An arginine juts from a helix of the target, a putative endonuclease from Flavobacteriaceae, beside an aromatic patch and an exposed strand. Nothing here has been assayed: the structures and all effects on binding are a model's predictions.

Target sequence: MDAVHLYPNLMALPYSVYILKCSNGQFYTGFSANLSQRLKAHAKGEVSFTRDKLPIELVHVSKFANKLRAYDFERYLKTGSGIAFRNKRLV

Starting minibinder: MKIIRVEENIFVILYDELEEVEELLKKLGGVEYINVFPHKEYGEGILVILKYEGKSRVLIFFKSSEKLKNASFKEYEEIVEEHKEHIELFRSLQ

Predicted starting complex, target first:
């Protein structure tokens, strides 16, 4: 698992919103306060949505200083408008 | 490192080594948001929104390339325009 090395660790911002591309072409949007641990859990098949869709590829990371902004962004990305934005600007 | 001021608080920045970006952000402080994104013409970019001296600043980083070094100011303006929706979205969160 080398996904963490694809994105620079520019600042110790604690909250990540990330997007994975699954083997079936679907995207998974998630939140984590420890992205490296969360990515390992996905790769080990410990997350139900992605378990049967391995291998996964980390295709987007946004990092936030504020947890509520990160949650709001994750929630937005799961809406129709957010999906369009994701496809246009994030992936 | 080449720094292009496109608007009063919005900059396009061309870097040679990622450590330059890290050093600049440490000097400025106040980082609130970092987004790594693809760009079809310029490769992977880094959008940073931070607060500096009480003002919101937007820094859009790309690794330096001949294409970017030779870009016109209008092309830098186009990069900024492409990110206006993203910047507004971030500002509307919470």
């Amino acid at each position: 698992m080398d996904a963490v090395h694809l994105y620079p660790n520019l600042m110790a911002l604690p909250y990540s919103v990330y997007i994975l591309k699954c083997s079936n072409g679907q995207f998974y949007t998630g939140f984590s306060a420890n992205l490296s641990q969360r990515l390992k859990a996905h790769a080990k098949g410990e997350v139900s949505f992605t378990r049967d869709k391995l291998p996964i590829e980390l295709v987007h990371v946004s990092k936030f200083a504020n947890k509520l902004r990160a949650y709001d962004f994750e929630r937005y990305l799961k809406t129709g408008s957010g999906i369009a934005f994701r496809n246009k600007r994030l992936v | 490192m080449k720094i292009i001021r496109v608007e009063e608080n919005i900059f396009v920045i061309l870097y040679d080594e990622l450590e330059e970006v890290e050093e600049l952000l440490k000097k400025l402080g106040g980082v609130e948001y970092i987004n790594v994104f693809p760009h079809k013409e310029y490769g992977e970019g880094i959008l940073v929104i931070l607060k500096y001296e009480g003002k919101s600043r937007v820094l859009i980083f790309f690794k330096s390339s001949e294409k970017l070094k030779n870009a016109s100011f209008k092309e830098y303006e186009e990069i900024v325009e492409e990110h206006k929706e993203h910047i507004e979205l971030f500002r509307s969160l919470q």

The binder's third strand pairs with the target's backbone at K63 and A65. Its first helix covers target L10, while its third helix and tail lie against target F64, R69, F73, Y76 and F85. The starting design is the first running best.

## Variant 1: E22Y

Problem: What does E22Y do in the binder's first helix?

Solution: It underperforms the start in silico. Glutamate only grazes target N9 and L10. Tyrosine rests on L10, but binder L25 and I34 lose that residue, suggesting that the ring displaces existing packing.

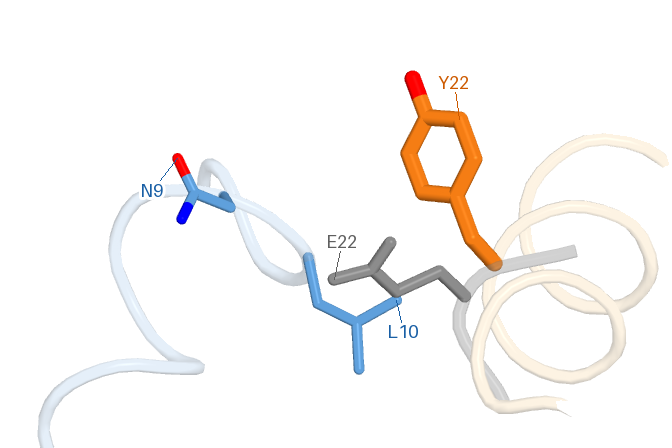
E22Y near target N9 and L10, with the old side chain gray, the new one orange and target residues blue. These views use one predicted model apiece and draw its polar contacts as dashes; some don't hold up in repeat predictions, and the text doesn't count them.

## Variant 2: E32Y

Problem: How does E32Y fare in the third strand?

Solution: It scores far below the start. Glutamate pairs its backbone with target A65 and forms a salt bridge to target R69. Tyrosine removes the charge, but the variant cannot be placed reliably, so its contacts are unknown.

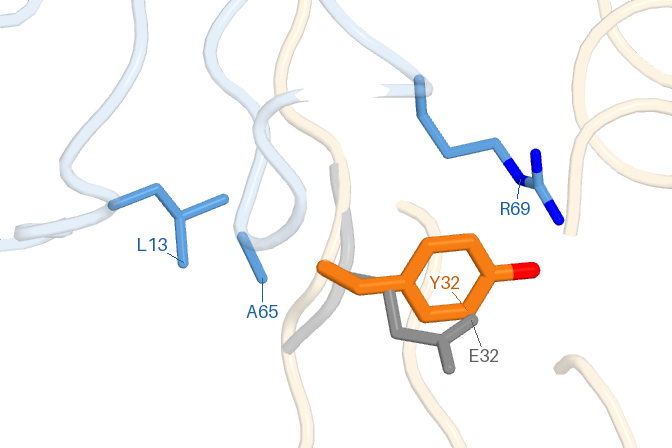
E32Y with target L13, A65 and R69.

## Variant 3: E32I

Problem: What about E32I, a branched residue common in strands?

Solution: The modelled interaction gets much weaker, again without a trustworthy structure. Suiting a strand apparently cannot replace the charge facing target R69.

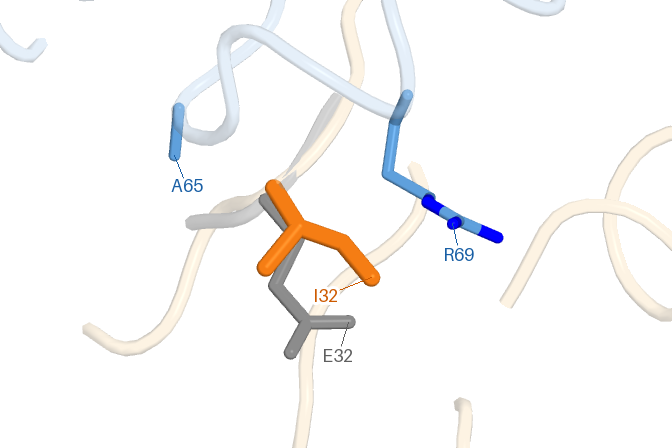
E32I with target A65 and R69.

## Variant 4: V31Y

Problem: What follows from V31Y, in the loop before that strand?

Solution: It underperforms heavily in silico. Both side chains touch target L13, but neighbouring binder E32 loses its salt bridge, and target R69 gains a hydrogen bond to the backbone of binder F90. The ring may disturb the charge pair.

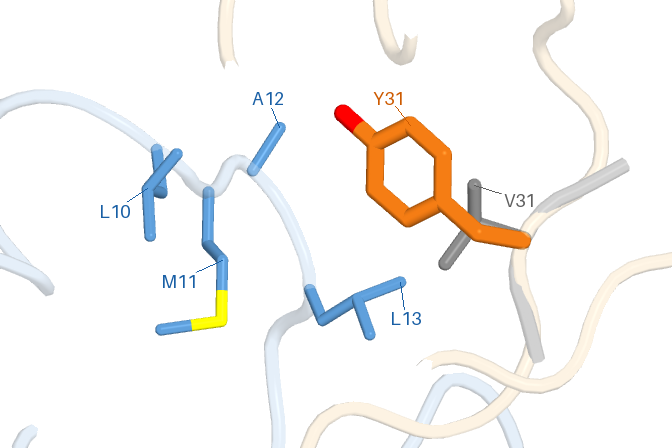
V31Y beside target L10, M11, A12 and L13.

## Variant 5: N35W

Problem: How does the third strand take N35W?

Solution: It scores about level with the start and is not kept. Asparagine hydrogen-bonds to target H60 and S62. Tryptophan keeps only the H60 bond but leans on target H60 and L90, plausibly an even trade.

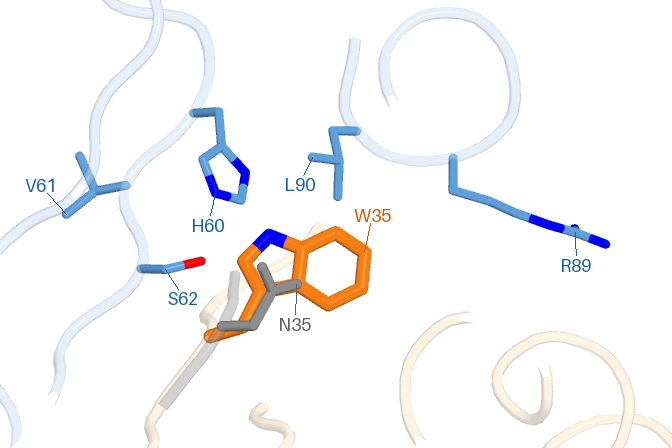
N35W among target H60, S62 and L90.

## Variant 6: L89F

Problem: What does L89F do in the third helix?

Solution: The modelled interaction hardly changes, so leucine stays. Leucine reaches target F73, Y76 and F85, while phenylalanine misses F85. Binder E32's salt bridge and other contacts also go, losses that leave the even result unexplained.

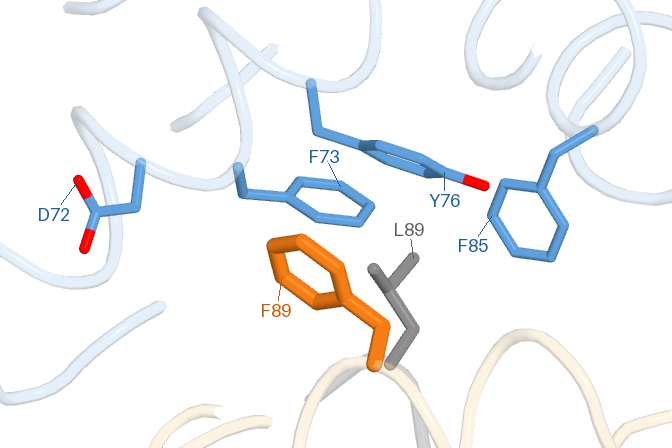
L89F with target F73, Y76 and F85.

## Variant 7: L18I

Problem: How does L18I fare in the first helix?

Solution: It outperforms the start in silico and becomes the running best. Leucine has no lasting contact with the target, whereas isoleucine meets target Y7 and L10. Branching nearer the backbone seems to bring nonpolar surface within their reach.

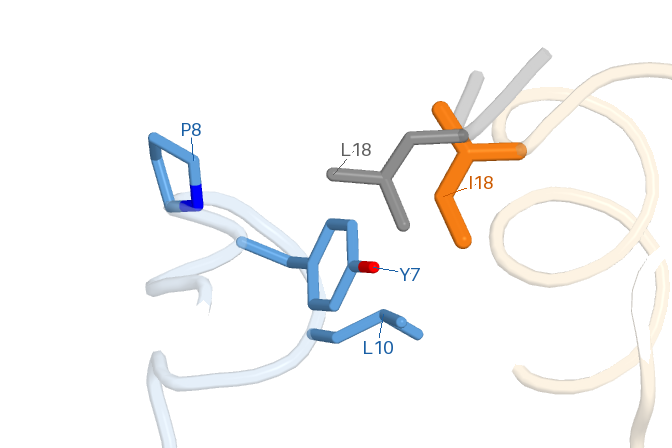
L18I near target Y7, P8 and L10.

## Variant 8: I34F

Problem: With L18I in place, what does I34F do in the third strand?

Solution: It scores below the running best. The backbone bond to target K63 survives, as does packing against target L10 and M11, but the side chain trades target L13 for K63. Binder V31 also loses L13 and binder E32 its salt bridge, perhaps because the ring shifts the strand.

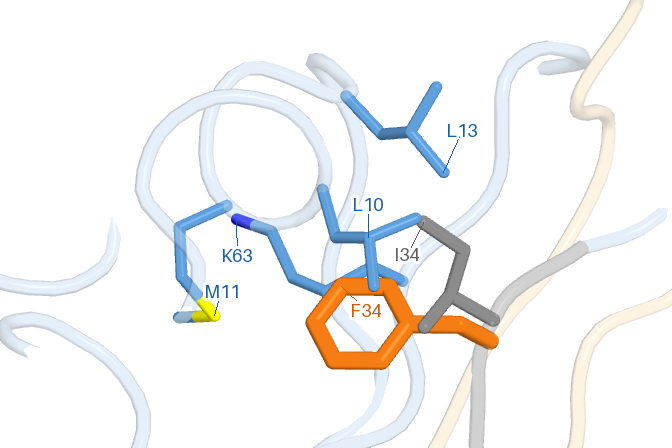
I34F among target L10, M11, L13 and K63.

## Variant 9: L93F

Problem: What comes of L93F in the binder's tail?

Solution: The modelled interaction gets weaker. Phenylalanine keeps leucine's contacts with target R69, D72 and F73 and adds Y76. However, binder E32 loses its salt bridge and binder E22 its packing against target N9, which may outweigh the gain.

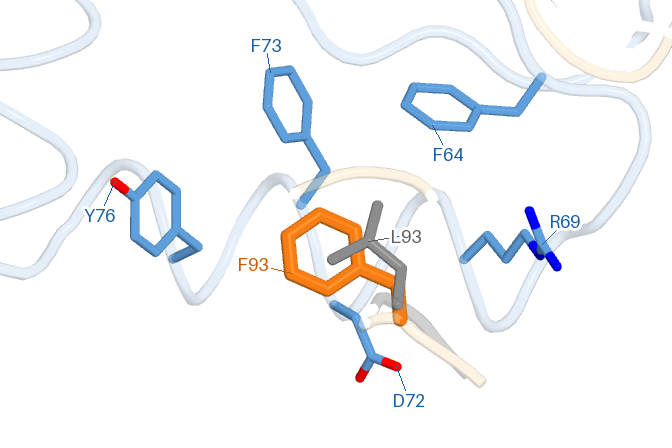
L93F with target R69, D72, F73 and Y76.

## Variant 10: F90W

Problem: How does the third helix take F90W?

Solution: It underperforms the running best in silico. Both rings lie against target F64 and R69. Tryptophan adds a backbone hydrogen bond to R69 while binder E32's salt bridge disappears, so its bulk may reposition the arginine.

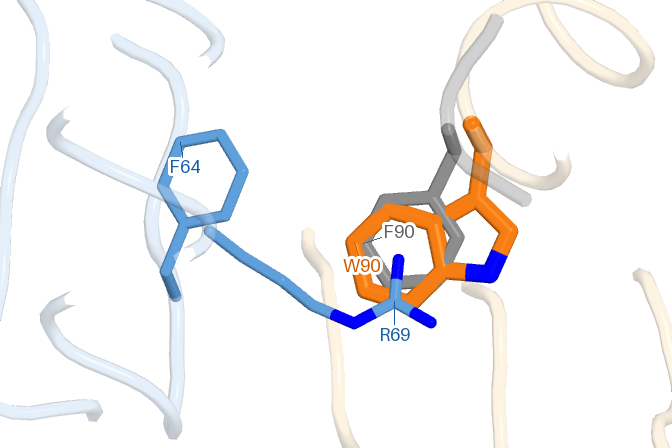
F90W with target F64 and R69.

## Variant 11: E22D

Problem: What happens when E22D shortens an acid in the first helix?

Solution: It scores about the same and is set aside. In the running best, glutamate hydrogen-bonds to target N9 and touches N9 and L10. Aspartate retains only L10, suggesting that the N9 bond adds little.

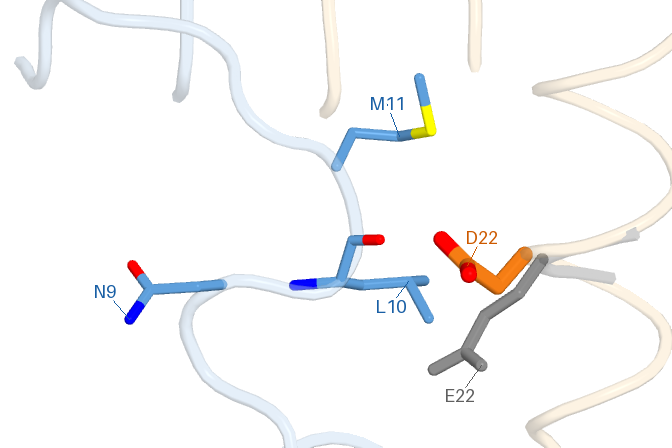
E22D near target N9, L10 and M11.

## Variant 12: E22L

Problem: And when E22L makes that position nonpolar?

Solution: It scores far below the running best. Leucine gives up target N9 and nestles against target Y7, L10 and M11. These contacts do not explain so large a drop, though both uncharged swaps here do poorly, hinting that an acid is preferred.

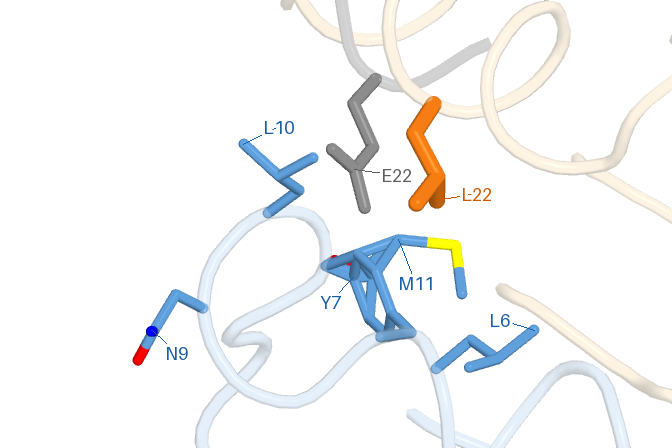
E22L among target Y7, N9, L10 and M11.

## Variant 13: E32Q

Problem: What does E32Q, from acid to amide, do in the third strand?

Solution: The modelled interaction gets far weaker. Glutamine keeps glutamate's size and its backbone bond to target A65, but loses the salt bridge to target R69, which also parts from binder L93. This is the cleanest sign that the charge matters.

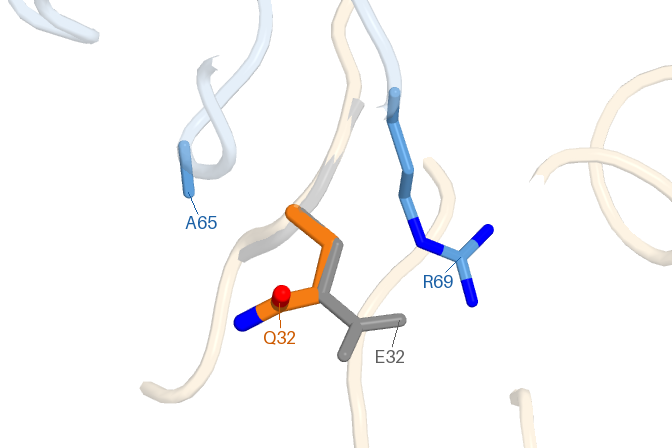
E32Q with target A65 and R69.

## Variant 14: L93Y

Problem: How does the tail take L93Y?

Solution: It underperforms in silico. Of leucine's target partners R69, D72 and F73, tyrosine keeps only D72. Binder E32 and E85 lose their salt bridges to target R69 and K88. As with phenylalanine, a ring seems too bulky here.

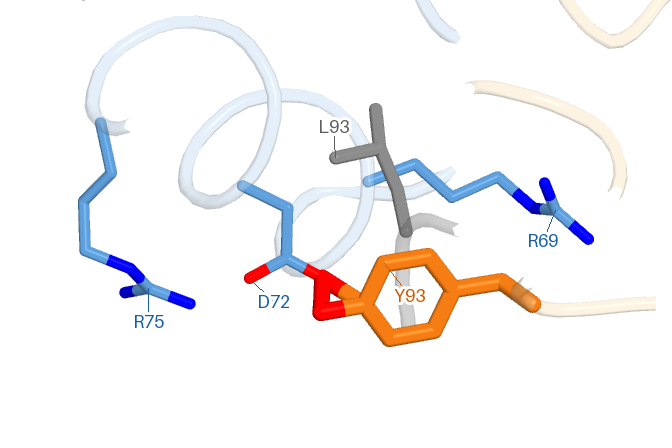
L93Y with target R69, D72 and R75, the old binder overlaid on the new pose.

## Variant 15: I34L

Problem: What follows from I34L in the third strand?

Solution: It roughly ties the running best in silico, so isoleucine stays. Leucine holds target L10 and the backbone bond to target K63 but releases target M11 and L13. Those contacts appear dispensable with an aliphatic side chain of this size.

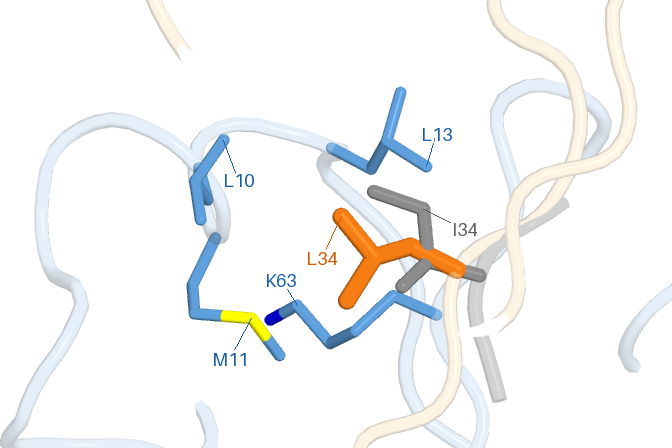
I34L among target L10, M11, L13 and K63.

## Variant 16: L89I

Problem: How does L89I fare in the third helix?

Solution: It scores far above the running best and is carried forward with L18I. Both isomers touch target F73, Y76 and F85. Elsewhere, binder E44 gains target Y7, binder N35 switches a hydrogen bond from target S62 to V61, and binder E82 loses one to target R89. Isoleucine may fit the aromatic patch more snugly, but the contacts do not explain the size of the gain.

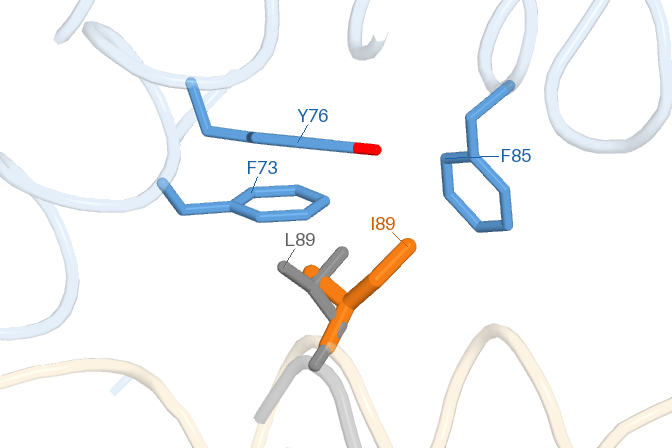
L89I with target F73, Y76 and F85.

## Variant 17: F90I

Problem: What does F90I do next door?

Solution: The modelled interaction gets stronger, and the swap is kept. Phenylalanine lies against target F64 and R69. Isoleucine keeps F64, reaches target F73 and hydrogen-bonds to R69 through its backbone. Unlike tryptophan, it leaves binder E32's salt bridge intact, perhaps by giving the arginine room.

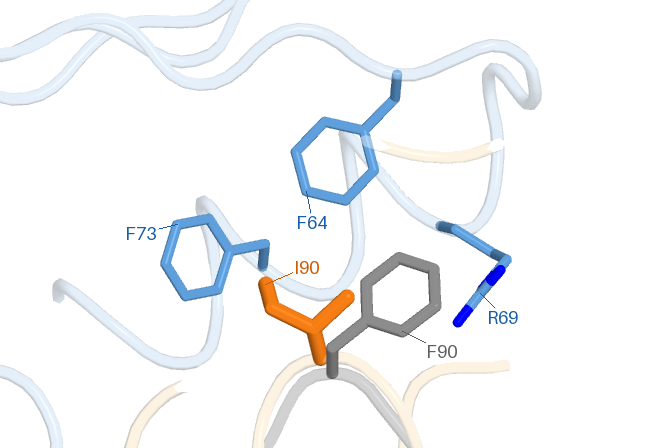
F90I with target F64, R69 and F73.

## What the target wants

The best design overall carries L18I, L89I and F90I and far outperforms the start in silico.

Final sequence: MKIIRVEENIFVILYDEIEEVEELLKKLGGVEYINVFPHKEYGEGILVILKYEGKSRVLIFFKSSEKLKNASFKEYEEIVEEHKEHIEIIRSLQ

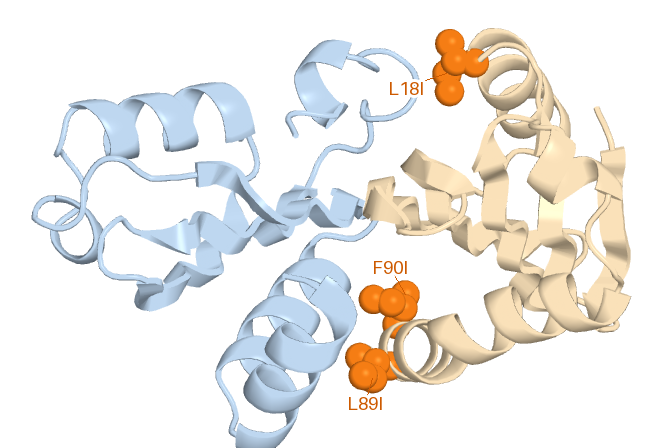
The final complex, with the target pale blue, the binder pale orange and the changed side chains as orange spheres.

The predictions favor a binder strand paired with target K63 and A65, with glutamate at binder position 32 facing target R69. Every replacement tried there is very costly, and many underperforming swaps elsewhere also break that salt bridge.

Around this anchor they favor medium-sized aliphatic side chains on the binder: isoleucine at 89 and 90 against the aromatic patch, isoleucine at 18 by target Y7, valine at 31, isoleucine or leucine at 34, and leucine at 93. Position 22 does best with an acid, and 35 accepts asparagine or tryptophan. Aromatic rings are best avoided at 22, 31, 32, 34, 90 and 93, since extra bulk there weakens predicted binding even when it adds a contact.